The target is ferritin from Syntrophobacteraceae: MFTGAEILDLAIRIEENGERFYREAIENVADRSLKELLRWNADEEVAHRDYFIRMKKMIALREKDDLADQMSGFILQDAVSDHAFSLEEVDFSSISDEDELLKIAIGFEQDSIAFYEIMESFVSDAETLKHVQRIQDEERRHIALLEDRRRRIAG

The starting minibinder is: SPAEEGMSPAARFSNRRLNSLMASLRRLKAEVLYIGRHDPGVTPEQVRDAVAKIEAGIALLRRRLRALQ

Modelled complex:
């Protein structure tokens, strides 16, 4: 049976990419309340990454408890490389205003949710599936807060 | 590129990111197929199941790409 380790590596990269985006975005806005929103989002991305890392370790431990399953699990881990999972970095020098930065952040969160829907198909454990769904709900809350901020800029 | 012409900066970033994710999934599919040919511990059913899930994921990301354009 194929494990979820390779899909988890993609999830970890997505969360790392999101944390970096939010941390750099803080340096590109002036408003203190927006900086705090971006920092809170960055901290949540770290928590999500840490969960996926723990989940990957739990899968690896199960594989080592059964030699036959362990050999099957190792095959998919060899498919992962840093280059294969490299994600596009945002060029903040090309962002003209706060609204454009917020739209980029919202797009990032929407793309992450789409990927986690794919990840659900690889997860059979009900408790793990519930946790992935909770992470998606947290990403949806990020979107709602960013959209609310956009409405206040407009108004 | 012509595909990015007329896109907002946000849409262009998402377009590139989704294409990168799809490329990663295609590489994973290729590795699953390679493993299925070379590892007797992996059944054809396991390969077909994994490939089907990967292809469904690629289709989902492609749908999101079309929505950006």
């Amino acid at each position: 049976m194929f494990t979820g380790a390779e899909i988890l590596d993609l999830a970890i990269r997505i969360e790392e990419n999101g944390e970096r985006f939010y941390r750099e975005a803080i340096e590109n806005v002036a408003d203190r309340s927006l900086k705090e929103l971006l920092r809170w989002n960055a901290d949540e991305e770290v928590a999500h990454r840490d969960y996926f890392i723990r989940m990957k370790k739990m899968i690896a431990l199960r594989e080592k408890d059964d030699l036959a399953d362990q050999m099957s699990g190792f095959i998919l881990q060899d498919a992962v490389s840093d280059h294969a999972f490299s994600l596009e970095e945002v060029d903040f020098s090309s962002i003209s205003d706060e609204d454009e930065l917020l739209k980029i952040a919202i797009g990032f969160e929407q793309d992450s949710i789409a990927f986690y829907e794919i990840m659900e198909s690889f997860v059979s454990d009900a408790e793990t599936l519930k946790h992935v769904q909770r992470i998606q709900d947290e990403e949806r809350r990020h979107i709602a807060l960013l959209e609310d901020r956009r409405r206040r800029i407009a108004g | 590129s012509p595909a990015e012409e007329g896109m907002s900066p946000a849409a262009r970033f998402s377009n590139r990111r989704l294409n990168s994710l799809m490329a990663s999934l295609r590489r994973l599919k290729a590795e699953v197929l390679y493993i299925g040919r070379h590892d007797p511990g992996v059944t054809p059913e396991q390969v077909r199941d994994a490939v089907a899930k990967i292809e469904a994921g690629i289709a989902l990301l492609r749908r999101r790409l079309r929505a950006l354009q």

All structures and effects on binding described here are inferred by computation, and none has been observed experimentally.

K53V, in the binder's second helix, is predicted to bind much more weakly. The lysine lies against target S121 and F122 and hydrogen-bonds to the S121 backbone. Valine has neither the reach nor the donor group, which may explain the loss, though the variant yields no reliable model of the complex.

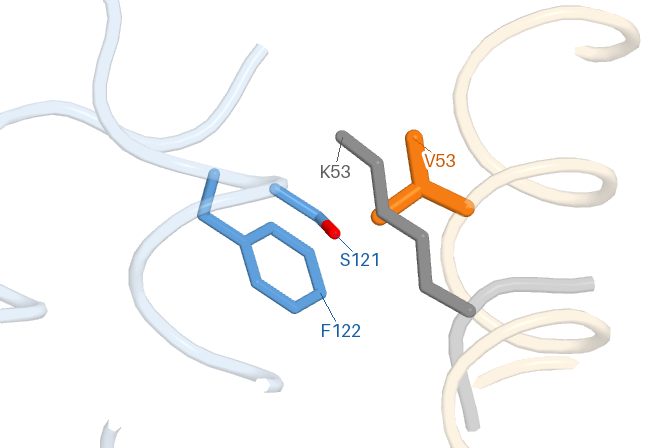
K53V beside target S121 and F122, with the old side chain gray, the new one orange and target residues blue. In every panel, a dashed line is a polar contact in that particular model; the description keeps to bonds found in a majority of the models.

R17K, in the first helix, is strongly disfavored by the calculation. The arginine hydrogen-bonds to target N17, rests on F108 and forms a salt bridge with D111. With lysine the binder cannot be placed reliably, suggesting that positive charge alone cannot replace the flat guanidinium group and its several donors.

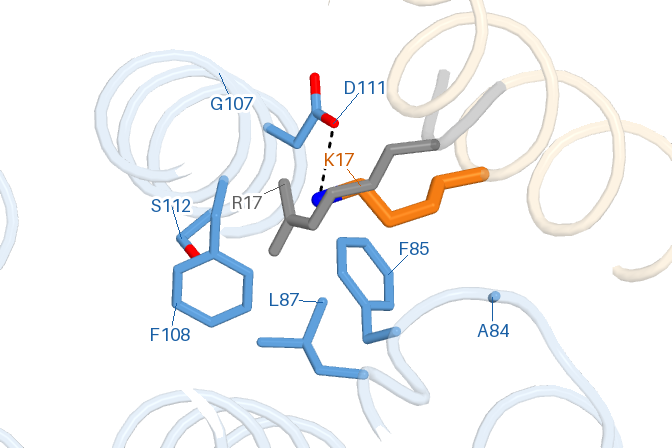
R17K among target F85, L87, F108 and D111.

F13Y is predicted to bind much more tightly and becomes the parent sequence. This first-helix ring stays against target V90 and I104, gives up its contact with E88, and gains a hydrogen bond to the D91 backbone. The added hydroxyl probably ties the ring to that target loop while preserving its hydrophobic packing.

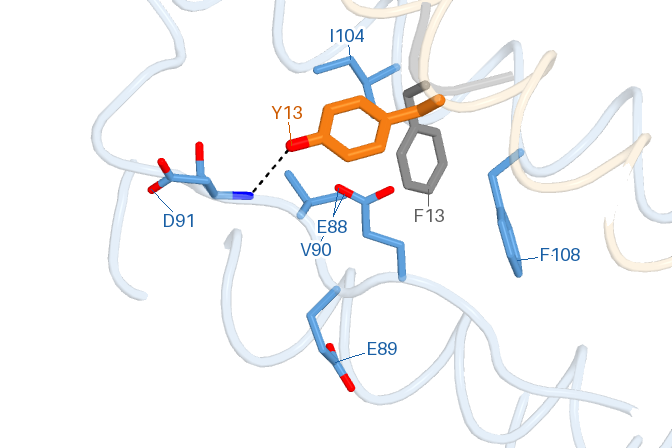
F13Y with target E88, V90, D91 and I104.

The calculation disfavors R17T+E31F. Threonine reaches the backbone of target F85 but loses arginine's salt bridge to D111, while phenylalanine, farther along the first helix, exchanges target L76 for M71, S72 and I75. The binder shifts and its Y13 loses the bond to target D91, so the cost cannot be assigned to either substitution alone.

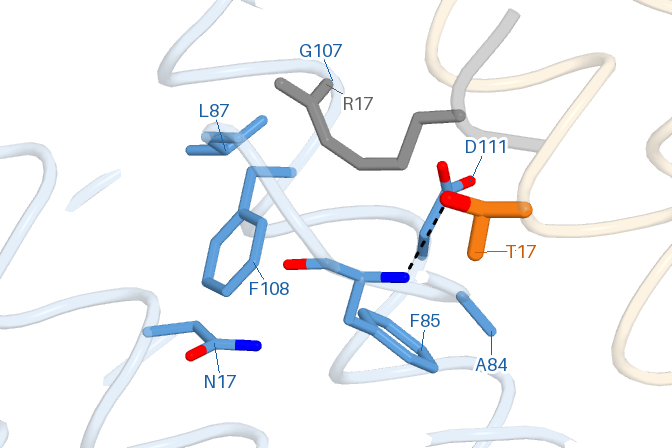
R17T near target F85, L87, F108 and D111.

A50G leaves predicted binding about the same and is not kept. Removing this second-helix methyl group ends a contact with target F2, while binder I35 picks up target I75. Either the alanine contributes little or the new contact compensates.

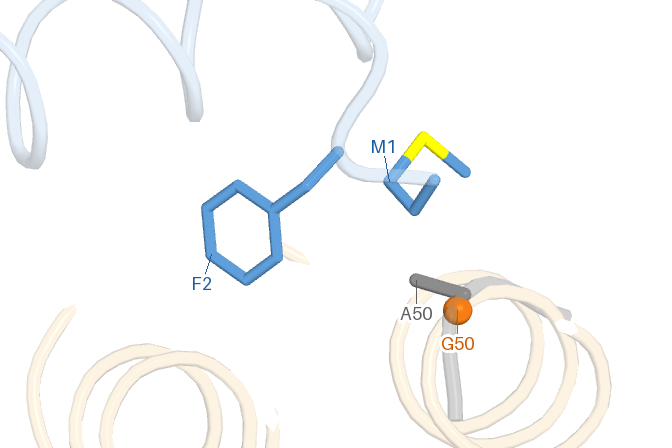
A50G next to target M1 and F2.

Y13V+L60R is predicted to bind more weakly. Valine keeps target V90 and I104 and adds F108, but cannot hydrogen-bond to D91. On the second helix, arginine trades leucine's contact with target A114 for I118 and a salt bridge to E117. That ion pair may fail to repay the loss of tyrosine, though the effects are not separated.

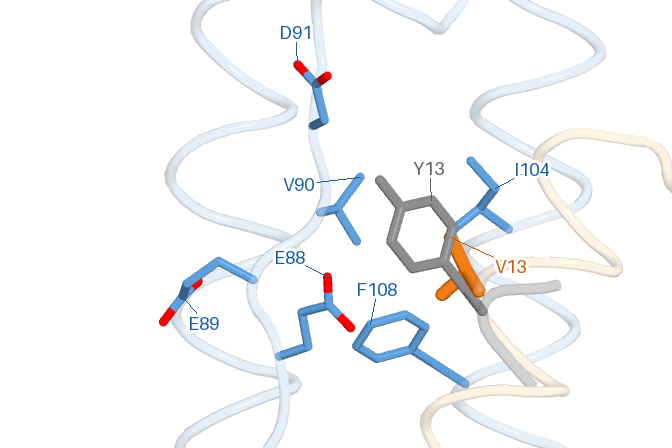
Y13V with target V90, D91, I104 and F108.

For A10W+R64N, the prediction is much weaker binding, with no dependable arrangement of the complex. Binder A10 sits against target K103 and I104, where tryptophan may not fit. Binder R64 hydrogen-bonds to target Q110 and the G107 backbone and pairs with D111, a network that short, neutral asparagine is unlikely to reproduce. Either change could be responsible.

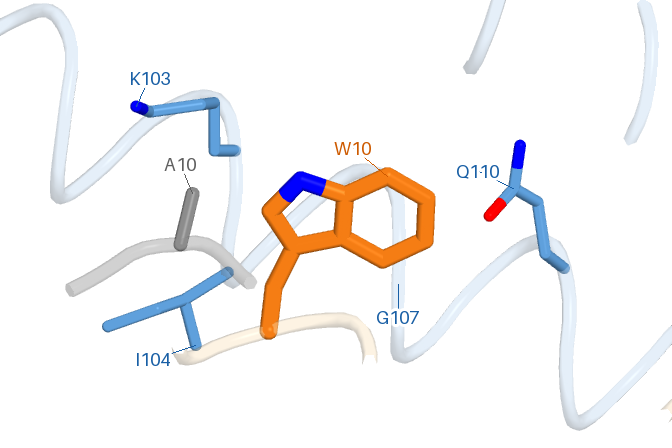
A10W beside target K103, I104, G107 and Q110.

L28W+L60W is heavily disfavored by the calculation. Each tryptophan meets the same target residues as the leucine it replaces: E6 and I7 from position 28, and A114 from position 60. The contacts do not explain the result, although the bulky indoles may be hard to accommodate.

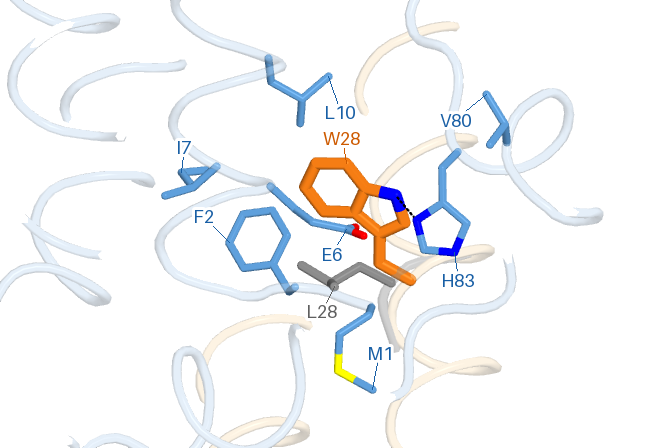
L28W near target F2, E6, I7 and L10.

L21I+A50T is favored by the calculation and becomes the parent sequence, with Y13 retained. Isoleucine occupies leucine's hydrophobic patch of target I14, F85 and F115, and threonine only grazes target F2, T3 and F122. Nearby, binder R17 gains hydrogen bonds to target N17 and the backbones of I14 and F108. A better-seated arginine may account for the gain, but neither substitution can be credited alone.

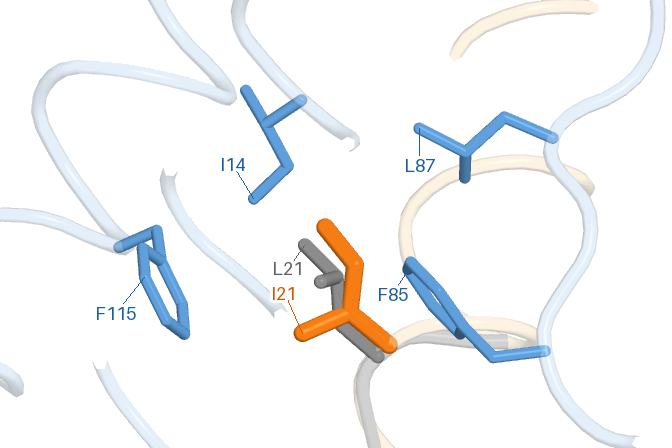
L21I among target I14, F85, L87 and F115.

L28F makes no appreciable difference to predicted binding, so the parent sequence stands. The ring keeps target E6 and I7 and extends to F122, while binder R17 loses its bond to the target I14 backbone. Phenylalanine appears to fit here without any net benefit.

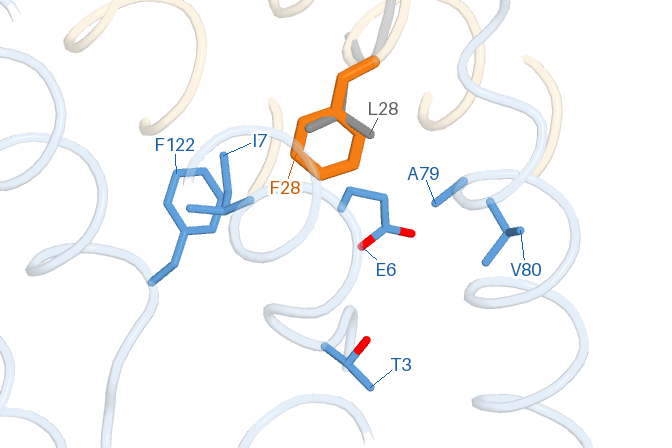
L28F with target E6, I7 and F122.

R17H+K53M is predicted to bind far more weakly. Histidine hydrogen-bonds to target D111 but lacks arginine's salt bridge and its bonds to I14, N17 and F108. Methionine still lies along target S121 and F122, without lysine's backbone hydrogen bond. Both sites keep packing and lose polar interactions, which is the likely source of the penalty.

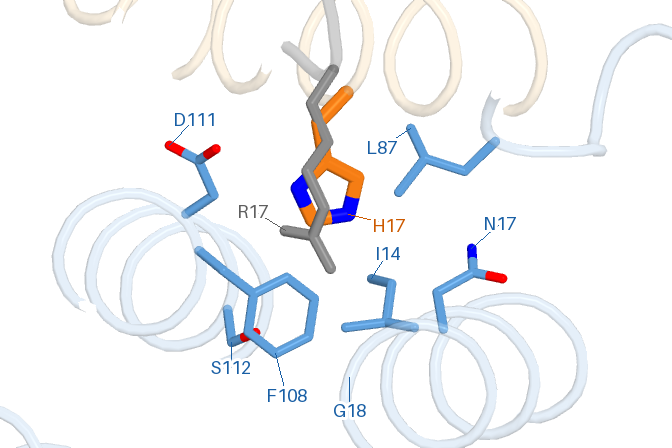
R17H among target I14, N17, F108 and D111.

The calculation strongly disfavors L18A+I54S. Binder position 18 loses its contact with target D111, and serine only brushes target F122, against which isoleucine was packed. The binder shifts, and its R17 lets go of target I14 and N17. One or both of the larger hydrophobic side chains probably help hold the helices in place.

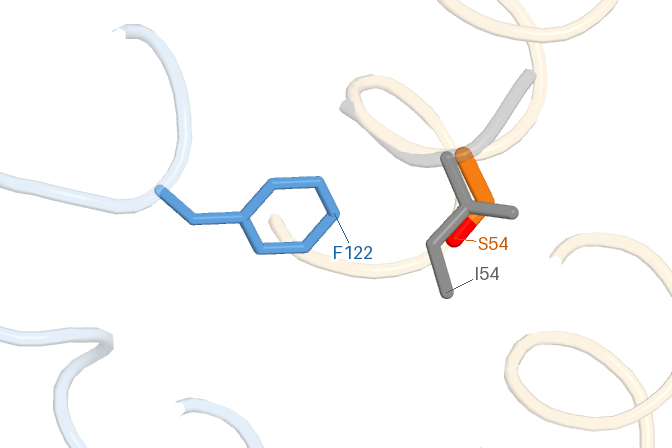
I54S beside target F122.

With P9L, computed binding is essentially unchanged, and proline stays. At the start of the first helix, proline touches target E100, whereas leucine also reaches I95 and I104. Extra hydrophobic contact at this edge of the interface seems to be worth little.

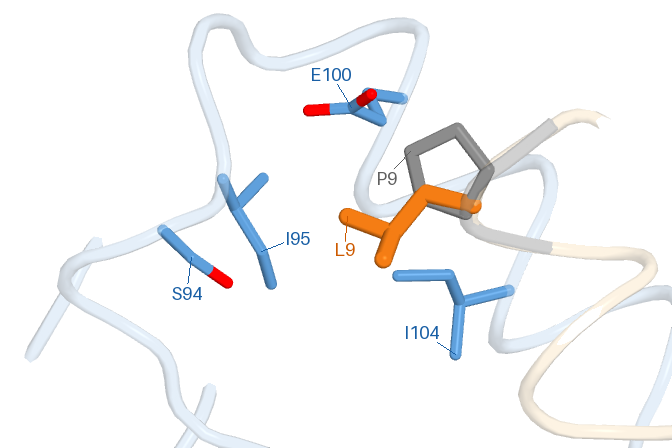
P9L near target S94, I95, E100 and I104.

Y13L is predicted to bind more weakly. Leucine retains target V90 and I104 but gives up E88, F108 and the hydrogen bond to D91, and binder R17 loses its bonds to the target backbone. Together with the phenylalanine and valine results, this suggests that hydrophobic bulk supplies only part of what tyrosine offers.

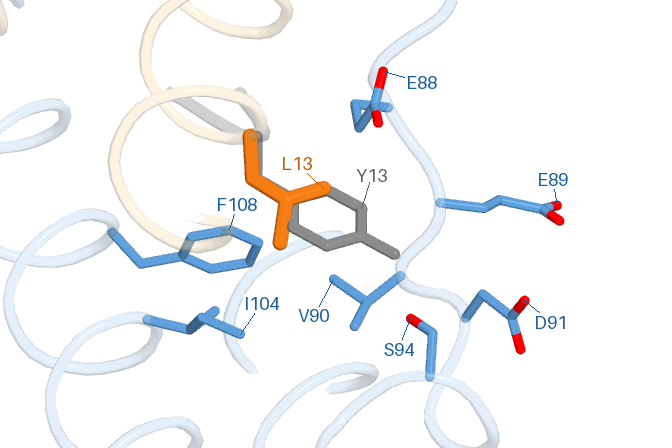
Y13L with target E88, V90, D91, I104 and F108.

S24A+L28F is neither favored nor disfavored by the calculation and is not carried forward. Alanine touches target L10 and F85 as serine does, so the hydroxyl looks dispensable, and phenylalanine again adds target F122. Binder R17 remains against target D111 but loses that salt bridge and its bond to the F108 backbone. The contacts do not explain why this costs so little.

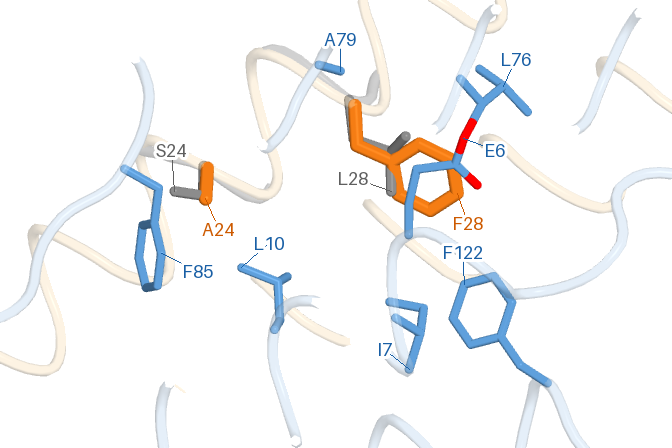
S24A+L28F among target E6, I7, L10, F85 and F122.

L28F+L65R is predicted to bind about as tightly as the parent sequence, which is retained. The ring once more spans target E6, I7 and F122. Binder position 65, near the end of the second helix, makes no persistent contact as either leucine or arginine, so the new charge apparently finds no partner.

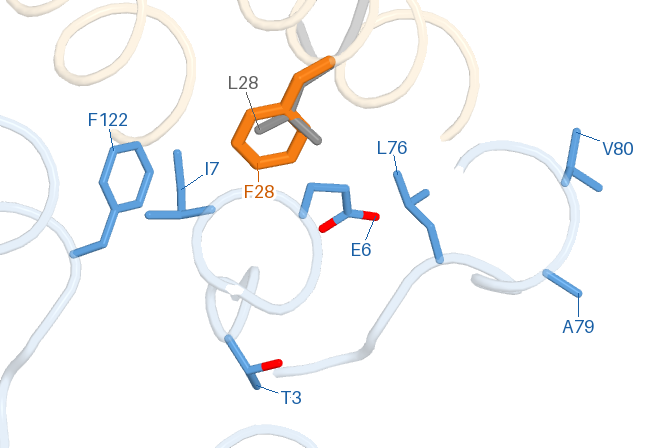
L28F near target E6, I7, L76 and F122.

Much weaker binding is predicted for S14T+R64K. Threonine loses serine's hydrogen bond to target D111 and only skims G107 and D111. Lysine settles against target A114, abandoning arginine's interactions with G107, Q110 and D111. Both substitutions remove a partner from the same target aspartate, a plausible cause, although their shares are unknown.

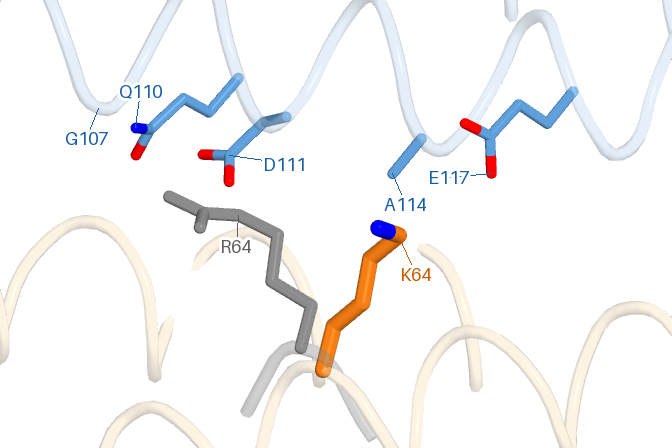
R64K beside target G107, Q110, D111 and A114.

R17L is disfavored by the calculation. Leucine nestles against target L87, F108 and D111, but its side chain can form neither the salt bridge nor arginine's hydrogen bonds. Nonpolar packing seems to be an incomplete replacement in a site that also presents a carboxylate and backbone carbonyls.

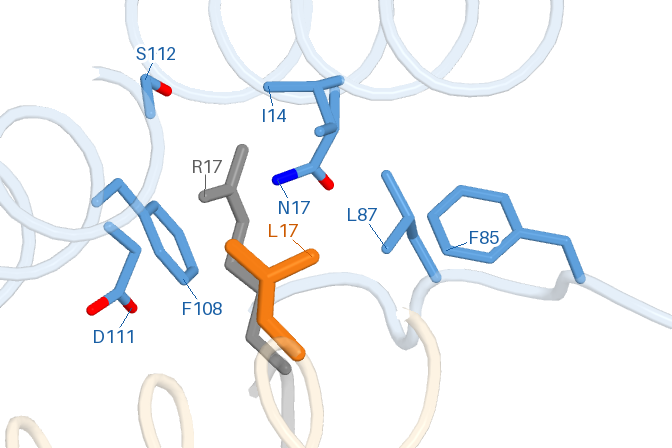
R17L among target N17, L87, F108 and D111.

P9L+L28F leaves predicted binding where it was and is not adopted. Leucine adds target I95 and I104, and phenylalanine adds target F122, as each does alone, while binder I21 loses target F85. Combining these individually neutral substitutions reveals no hidden benefit.

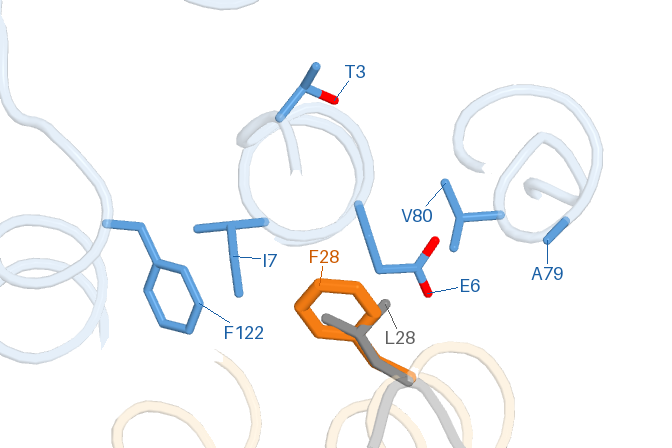
L28F with target T3, E6, I7 and F122.

The best design overall carries F13Y+L21I+A50T and is predicted to bind much more tightly than the starting minibinder, with a confidently modelled interface: SPAEEGMSPAARYSNRRLNSIMASLRRLKAEVLYIGRHDPGVTPEQVRDTVAKIEAGIALLRRRLRALQ

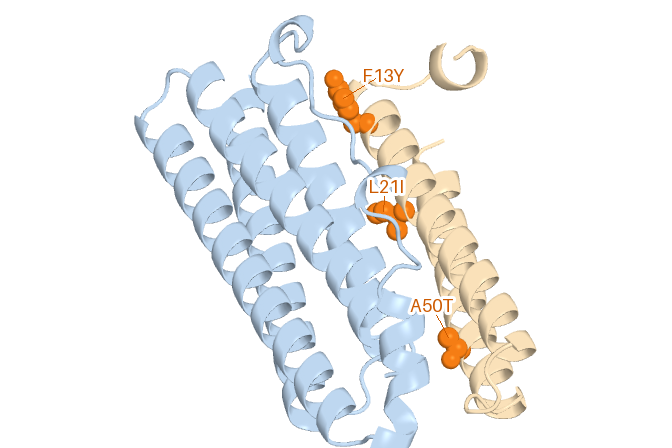
The whole final complex, with the target pale blue, the binder pale orange and the side chains of F13Y+L21I+A50T as orange spheres.

Against this ferritin, the predictions favor a binder that combines precisely placed polar groups with moderate hydrophobic packing. Binder position 13 does best as tyrosine, whose ring covers target V90 and I104 while its hydroxyl reaches the D91 backbone. Position 17 does best as arginine, which links target D111 to N17 and nearby backbone groups; every variant replacing it is disfavored, even the one with lysine. Binder S14 and R64 also engage target D111 and appear worth keeping, though they are changed only in paired substitutions. At position 53 the predictions favor lysine, which can both lie along target F122 and donate a hydrogen bond to the S121 backbone.

Around these anchors, the calculation favors medium-sized aliphatic side chains on the binder: L18, I54 against target F122, and I21, introduced together with T50, against target I14, F85 and F115. Binder positions 9, 24, 28 and 65 tolerate some change without predicted gain. The changes to avoid are stripping hydrogen-bond donors from the anchors, shrinking positions 18 and 54 together, and, on the evidence of paired substitutions, placing tryptophan at positions 10, 28 or 60.